# Editing a minibinder against an Agrococcus RNA polymerase sigma subunit

The target is RNA polymerase subunit sigma from Agrococcus, possibly just one domain of it.

Target sequence: MAAHWEQVVTRLVAERGAALTRYAALLCGDDEEARDLVQDALAATFGRLRNGFEVEQAEAYVRRAIANRFLDRARRRQRWQRIRPLVVPHERLDSGSTLTGAHLDMAARLERLSPRERACIVLRYYEDRSVDETAKELGIAPGSVKRYVSDAMRKLREQIATEDAGGAS

Starting binder: MSKFERELRRLARESKSAEEFARKFKEKVKNDPEFRKEFKKNLDGNISLFHKVAKELTGDPNDYYKNGAPADILLDAIIFAFSDDD

Predicted structure:
């Protein structure tokens, strides 16, 4: 007798694993970190499901777990940078040749945003979450979501304008 | 059906894939100031319409999320639309 949560997990991984990994990669900008974030988020979600919590939207819980773990890791990295400002893991930020294509470089463009700005952009425009849904998922005020999106868009626009002036698009 | 939705669906009919649709959408945002203004006028609703139409072209909604390319191109179009170059 297979547990209901095992069937949910198996289907989610088989059907949605690539989409979850793409989502995580947009957040963190590194394929290996993205896979690790997905694995950690799946494990956290599996723990809830195994304990009898019914989840009609298991993917939504996984996506929230990915975003929250990304933000937590980013906060820890920022703290380390304050203590040791010269330590930047460049190779993890410059993670692969797939990030160098003009139309597939969005993850690299998002890296210049703050972690919250990046999470807000991805949830709002990739995941088609409303301001209120984004605010709830990230545990911040809706006004903060609006400000993070506005600041993110300004930064992205400036970045693209610089690329156009330099001959890159 | 809104003017924006009619035009969006016209682009979809001219497209063989969600990626082609997204590229045509981006080009229209870049080159047609009236379309750009209509897009921005109800941005949240129009983003949802974009995703809906693009998913219809994908056939299997799960494949839409696997690729990610239409959403990347949409974000490029949004960034361009909020340039101050009226």
């Amino acid at each position: 007798m297979a547990a209901h949560w095992e069937q949910v997990v198996t289907r989610l991984v088989a059907e949605r694993g690539a989409a979850l990994t793409r989502y995580a990669a947009l957040l963190c900008g590194d394929d290996e970190e993205a896979r690790d974030l997905v694995q950690d988020a799946l494990a956290a979600t599996f723990g809830r499901l195994r304990n009898g919590f019914e989840v009609e939207q298991a993917e939504a819980y996984v996506r929230r777990a990915i975003a929250n773990r990304f933000l937590d890791r980013a906060r820890r990295r920022q703290r380390w940078q304050r203590i040791r400002p010269l330590v930047v893991p460049h190779e993890r930020l410059d993670s692969g040749s797939t990030l160098t294509g003009a139309h597939l470089d969005m993850a690299a463009r998002l890296e210049r945003l703050s972690p919250r700005e990046r999470a807000c952009i991805v949830l709002r425009y990739y995941e088609d979450r409303s301001v209120d849904e984004t605010a709830k998922e990230l545990g911040i005020a809706p006004g903060s979501v609006k400000r993070y999106v506005s600041d993110a868009m300004r930064k992205l626009r400036e970045q693209i304008a610089t690329e156009d002036a330099g001959g890159a698009s | 059906m809104s003017k924006f939705e009619r035009e969006l669906r016209r682009l979809a009919r001219e497209s063989k894939s969600a990626e082609e649709f997204a590229r045509k959408f981006k080009e229209k945002v870049k080159n047609d100031p009236e379309f750009r203004k209509e897009f921005k006028k109800n941005l949240d609703g129009n983003i949802s319409l974009f995703h809906k139409v693009a998913k219809e072209l994908t056939g299997d909604p799960n494949d839409y999320y696997k690729n990610g390319a239409p959403a990347d191109i949409l974000l490029d179009a949004i960034i361009f639309a909020f340039s101050d170059d009226d």

All structures and binding effects described here are computed predictions, not laboratory measurements.

## Helix 6 and the binder's tail

Would dropping S83Q from the panel mean missing a better binder?

No, it is predicted to bind about as well as the starting design, which remains the working design. In the binder's tail, Ser83 rests against the target's Arg157. Glutamine only grazes the target's Arg157, Ile160 and Asp164, while the binder's Phe82 settles against Arg157, perhaps making up the difference.

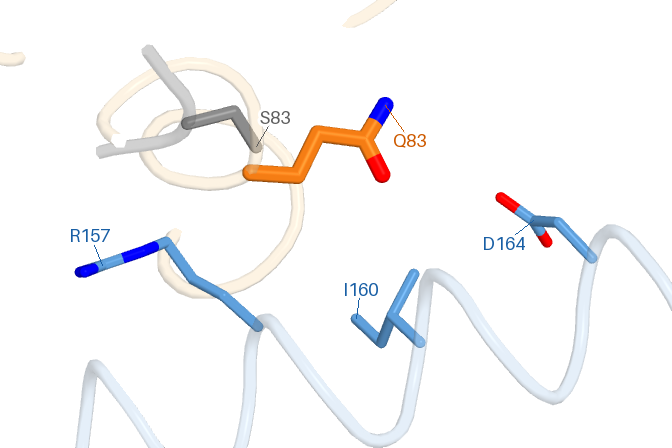
S83Q near Arg157, Ile160 and Asp164, with the old side chain gray, the new one orange and target residues blue. The close-ups each come from a single predicted structure, whose polar contacts are dashed; the text counts only contacts that most of the models share.

How does I78W affect binding?

Very unfavourably: predicted binding suffers greatly, and the edit is discarded. Ile78, on binder helix 6, lies against the target's Tyr125. Tryptophan keeps that contact and reaches the target's Val149 and Met153, but the binder shifts position. The large ring probably cannot fit without disturbing the helix's seating.

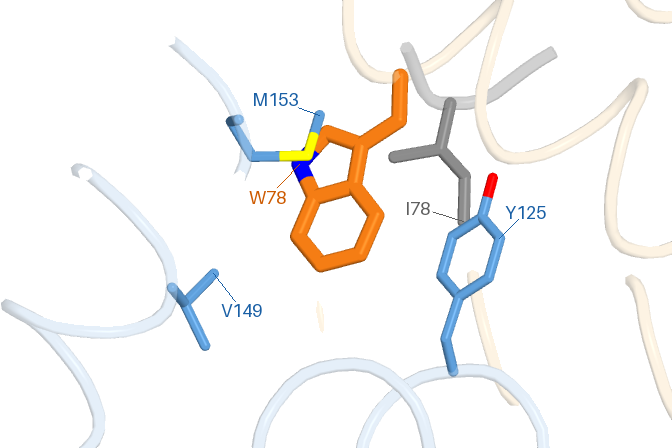
I78W with the target's Tyr125, Val149 and Met153.

What is the predicted binding consequence of F82A?

Decline, so Phe82 stays. This helix 6 residue only brushes the target's Met153 and Arg157. With alanine, the binder moves and the small side chain sits against Arg157. The ring may help position the helix more than its light contacts suggest.

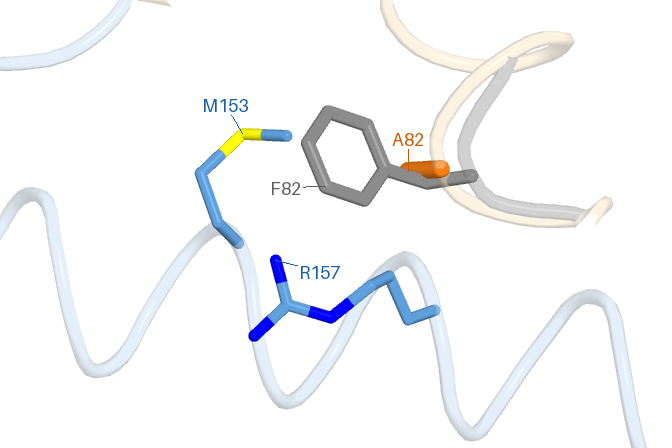
F82A beside the target's Met153 and Arg157, with the old binder laid onto the new pose.

## Helix 4 and its neighbours

Is H51F/P61H/A71V/D84A likely to improve, impair or maintain binding?

It is predicted to impair binding severely and is not kept. In the working design, His51 on helix 4 hydrogen-bonds to the backbone of the target's Tyr125 and lies against its Asp128, while Ala71 on helix 6 touches the target's Tyr126. The binder's Pro61 and Asp84 make no lasting contact. The variant cannot be placed reliably on the target, so there are no new contacts to interpret, and no single edit can be blamed.

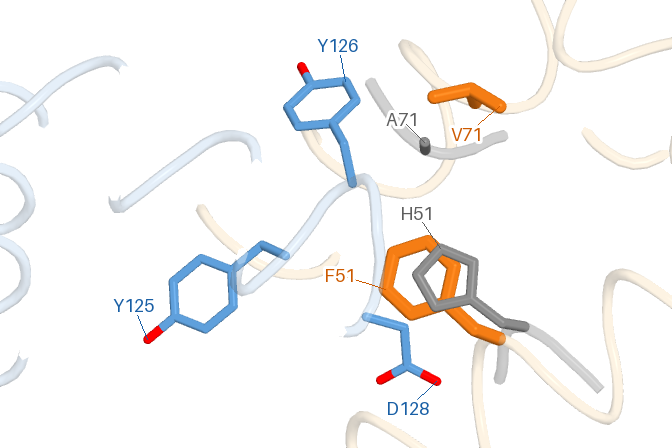
H51F and A71V near the target's Tyr125, Tyr126 and Asp128, with the variant laid onto the earlier design's pose.

Would the binder bind better or worse after I47L?

Neither: predicted binding is similar, and Ile47 stays. Both isoleucine and leucine at this helix 4 position press against the target's Tyr125, as suits two greasy side chains of equal size. The binder's His51 also meets the target's Tyr126, and its Tyr65 meets the target's Arg22, without evident benefit.

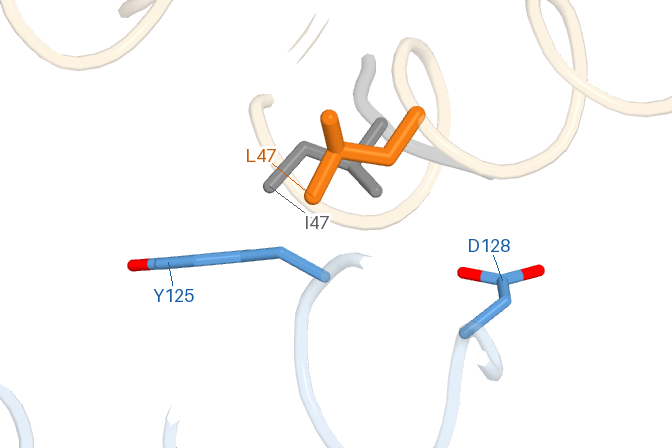
I47L with the target's Tyr125 and Asp128.

## Along helix 6, from the hydrophobic patch outward

Would leaving out L75F mean losing a better binder?

No, it can go, since predicted binding falls sharply. The binder's Leu75 nestles among the target's Met106, Ile121, Tyr125 and Tyr126. Phenylalanine trades Tyr126 for the target's Leu110, Met153 and Leu156. The binder's Asp72 loses its salt bridge to the target's Arg22, which instead hydrogen-bonds with the backbone of the binder's Tyr65. The ring suits these hydrophobic surroundings chemically, so its shape is the likelier problem.

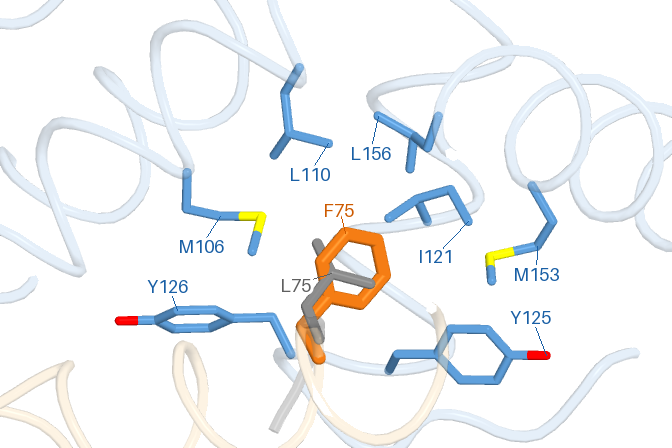
L75F among the target's Met106, Leu110, Ile121, Tyr125, Tyr126, Met153 and Leu156.

What effect does A71T/I78P/F82Q/S83D have on binding?

A strongly unfavourable one in the prediction, and the variant is set aside. The binder's Thr71 touches the target's Tyr125 as well as Tyr126, but Pro78 and Asp83 lose steady contact, and Gln82 merely skims the target's Ala161. The binder shifts, and its Ile79 leaves the target's Met153, Leu156 and Arg157. New contacts elsewhere, including the binder's Phe80 on Met153, do not compensate. Proline could distort helix 6, though its share of the loss is not isolated.

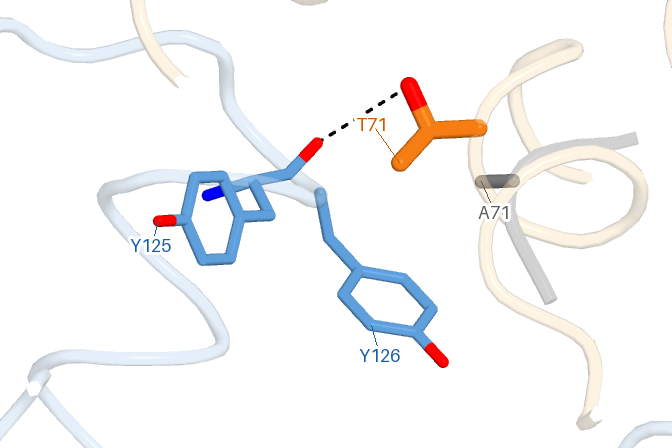
A71T with the target's Tyr125 and Tyr126.

How might the predicted consequence of I78K be summed up?

Steep decline, so Ile78 is retained. Lysine still lies against the target's Tyr125, adds a hydrogen bond to it and reaches the target's Met153, as the binder's Leu75 now does too. A charge in these largely nonpolar surroundings may cost more than the bond repays. Together with the tryptophan and proline variants, this suggests a need for a compact hydrophobic residue that keeps the helix intact.

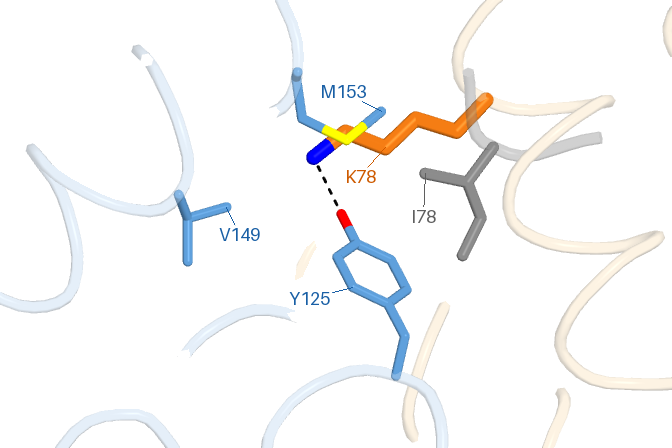
I78K with the target's Tyr125, Val149 and Met153.

Should D84K improve, impair or maintain binding?

It is predicted to maintain binding, and the working design is unchanged. Neither aspartate nor lysine holds a contact with the target from this spot in the binder's tail, which probably explains why reversing the charge matters so little.

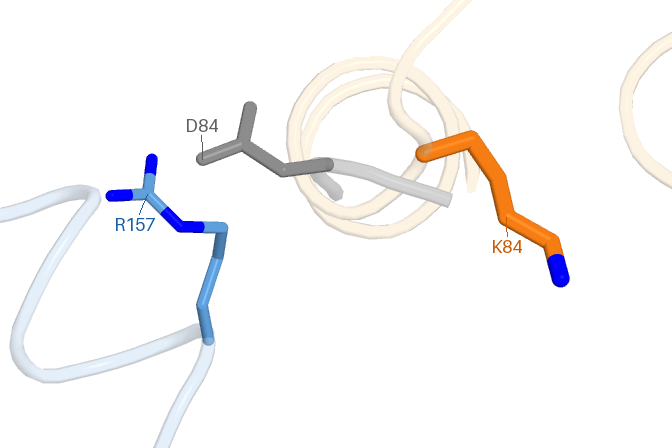
D84K with the target's Arg157.

Is binding better or worse with D76E?

Better, by prediction, and this variant becomes the working design. Asp76 on helix 6 forms a salt bridge with the target's Arg109. Glutamate keeps the bridge and also lies against the target's Met106, while the binder's His51 gains contact with the target's Tyr126. The extra methylene plausibly lets one side chain serve both a charged and a hydrophobic neighbour.

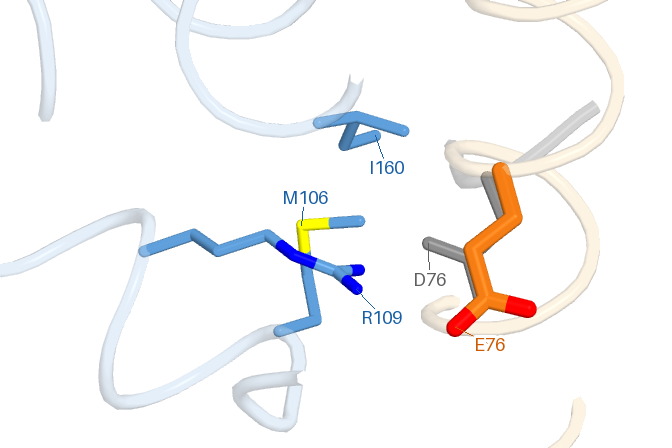
D76E with the target's Met106, Arg109 and Ile160.

Would passing over I79W mean missing a better binder?

No, its predicted binding is much weaker, and Ile79 stays. This helix 6 residue fits against the target's Met153, Leu156, Arg157 and Ile160. Tryptophan keeps Leu156 and Ile160 but exchanges the others for the target's Met106. As at binder positions 75 and 78, a large aromatic ring seems to fit less well than a branched aliphatic chain.

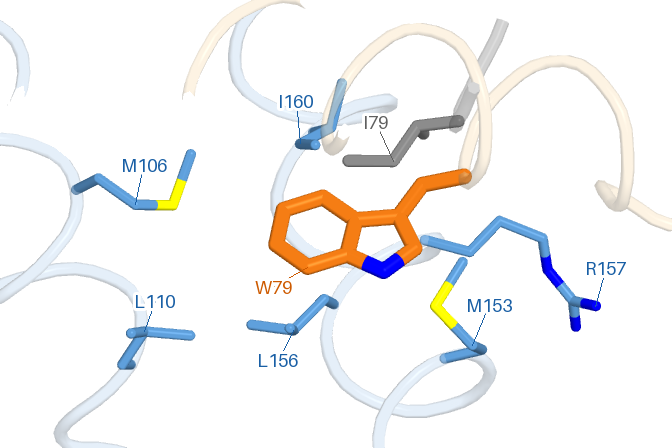
I79W among the target's Met106, Leu110, Met153, Leu156, Arg157 and Ile160.

## Around the target's Tyr126

How does binding respond to H51N?

Neutrally: predicted binding is essentially unaltered, and His51 remains. The binder's histidine hydrogen-bonds to the backbone of the target's Tyr125 and touches its Tyr126 and Asp128, whereas asparagine only brushes Asp128. Elsewhere, the binder's Phe82 gains the target's Met153, and its Lys66 leaves the target's Ala18. The hydrogen bond appears dispensable, so its loss alone is unlikely to explain the earlier result with Phe51.

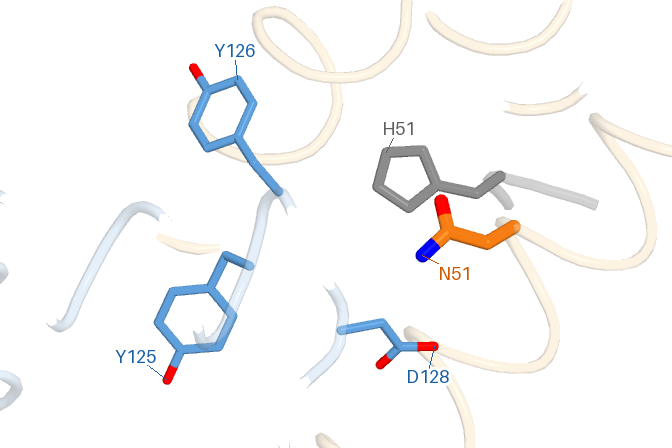
H51N with the target's Tyr125, Tyr126 and Asp128.

Put briefly, what change in binding is predicted for Y65W?

None to speak of, so the edit is not adopted. Tyr65 on binder helix 5 rests on the target's Ala19. Tryptophan does likewise and extends to the target's Tyr126. There seems to be room for a larger ring here, but little reward.

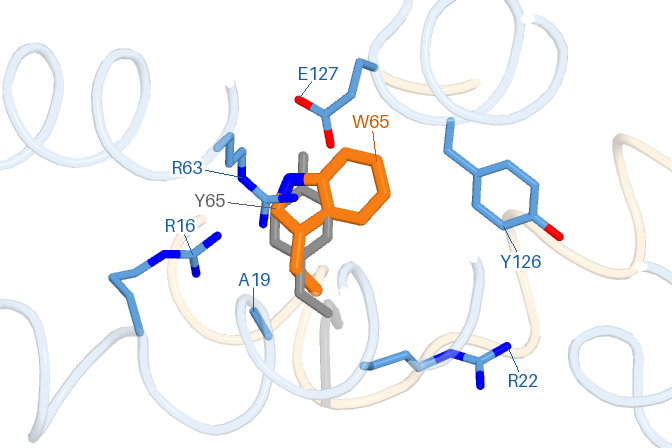
Y65W with the target's Arg16, Ala19, Arg22 and Tyr126.

Is D72E expected to improve, impair or maintain binding?

It likely maintains binding, and Asp72 stays for now. In the working design, this helix 6 residue touches the target's Met106 and hydrogen-bonds to its Tyr126. Glutamate gives up both interactions, still lies against Tyr126, reaches the target's Leu26 and forms a salt bridge with its Arg22. Among other rearrangements, the binder's Glu76 loses its bridge to the target's Arg109. Gains and losses may simply cancel.

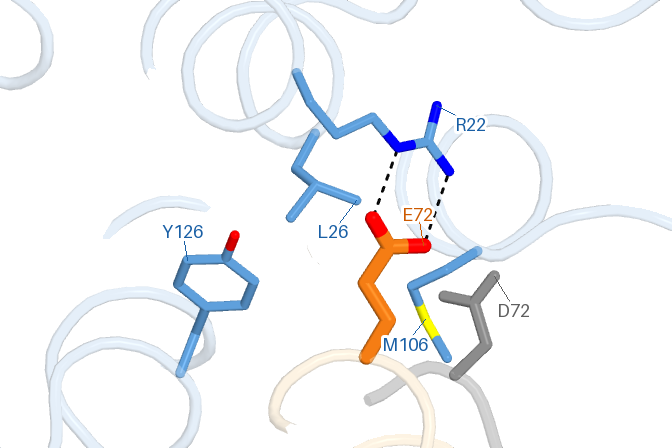
D72E with the target's Arg22, Leu26, Met106 and Tyr126.

## Across helices 4, 5 and 6

Would the binder fare better or worse after I47G/A71L/D72Y/E76Q?

Far worse, the prediction says, and none of these edits is carried forward. No dependable bound arrangement emerges. Glycine removes the side chain that met the target's Tyr125, leucine and tyrosine add bulk beside its Tyr126, and glutamine removes the charge paired with its Arg109. Any of these could contribute, but their effects cannot be separated.

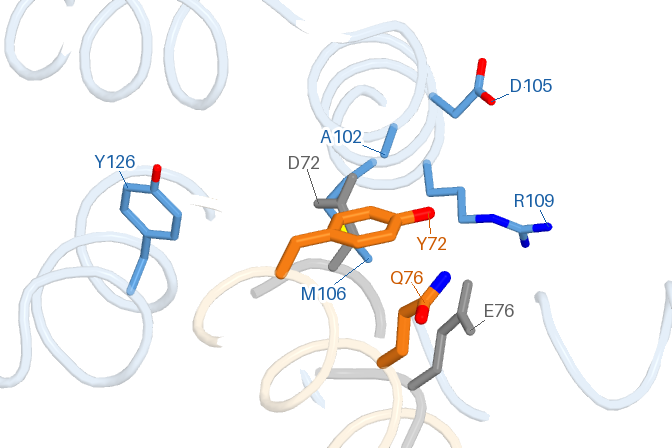
D72Y and E76Q with the target's Ala102, Asp105, Met106, Arg109 and Tyr126.

Would dropping I47V/A69I/A71Q/D72I mean missing a better binder?

Yes: it is predicted to bind better and becomes the working design. The binder's Val47 keeps the contact with the target's Tyr125, and its Gln71 keeps the one with Tyr126. Ile69, replacing a helix 6 alanine with no steady contact, grazes the target's Ala102 and His103. The binder's Ile72 gives up aspartate's hydrogen bond but nestles among the target's Leu26, His103, Met106 and Tyr126.

The binder also shifts. Its Leu43 meets the target's Tyr125, its Ile79 reaches Met106, and its Lys66 backbone hydrogen-bonds to Arg22, while its Asn62 and Tyr65 loosen from the target's Glu15 and Ala19. Better hydrophobic packing at position 72 is a plausible explanation, but no edit is tested alone.

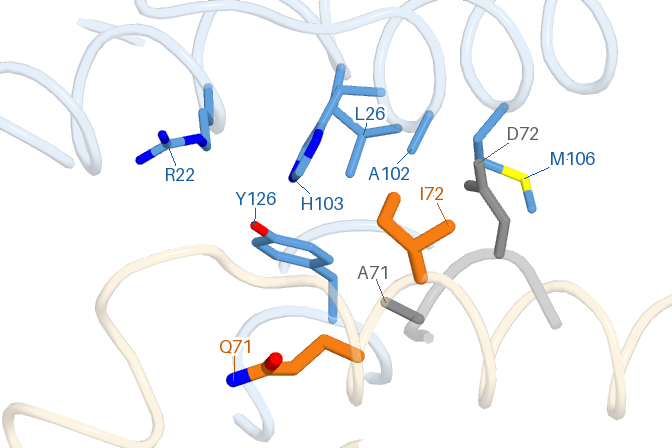
D72I and A71Q with the target's Arg22, Leu26, Ala102, His103, Met106 and Tyr126.

What does Y65F do to binding?

Its predicted effect is neutral, so Tyr65 is retained. This binder residue now only skims the target's Arg16 and Ala19, and phenylalanine does the same. The hydroxyl apparently contributes little.

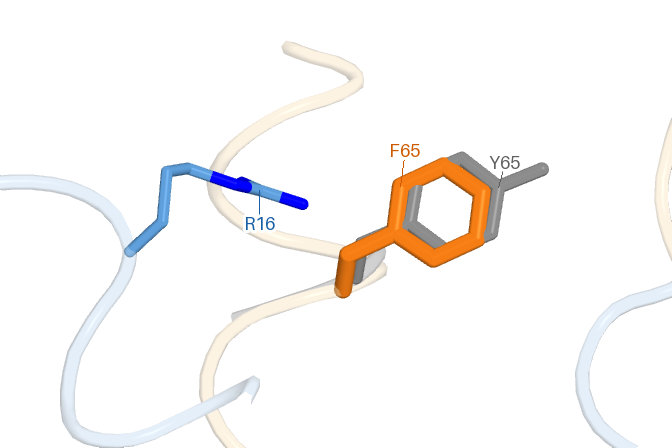
Y65F with the target's Arg16.

## The interface as a whole

The best design carries I47V/A69I/A71Q/D72I/D76E. It is predicted to bind far better than the starting design, with a confidently modelled interface.

Final binder: MSKFERELRRLARESKSAEEFARKFKEKVKNDPEFRKEFKKNLDGNVSLFHKVAKELTGDPNDYYKNGIPQIILLEAIIFAFSDDD

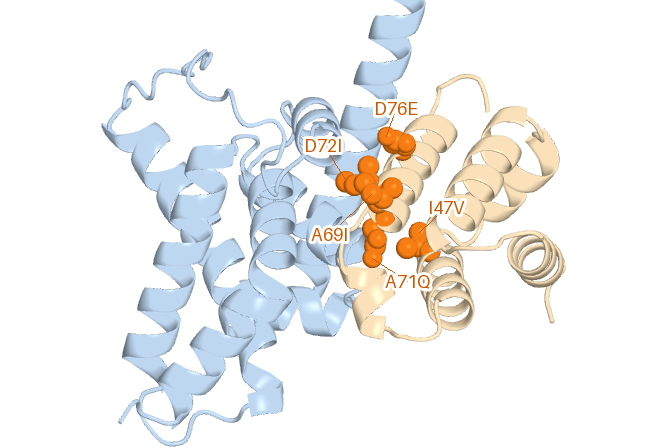
The final complex, with the target pale blue, the binder pale orange and side chains that differ from the start as orange spheres.

What does this target want from a binder?

The predictions favor a helix that presents medium-sized aliphatic side chains to the target's Met106, Tyr125, Tyr126, Met153, Leu156 and Ile160. The binder's Leu75, Ile78 and Ile79 form that core, flanked by Phe82, which does better than alanine. Ile72 extends it toward the target's Leu26 and His103, with Gln71 against Tyr126, though both are supported only as part of a combined variant. At binder position 76, glutamate is favored over aspartate. In the final model it lies against the target's Met106 without the Arg109 salt bridge, so its length may matter as well as its charge.

On helix 4, the models favor aliphatic residues at positions 43 and 47 against the target's Tyr125. Polar contacts accompany them: the binder's Asp44 pairs with the target's Arg124 and its Ser48 with Asp128, though neither is edited here. Binder positions 51, 65, 83 and 84 tolerate the single edits tried.

The predictions argue against large aromatic rings at binder positions 75, 78 and 79, and against lysine and probably proline at 78. Side chains that fit this core appear to matter more than side chains that touch more of the target.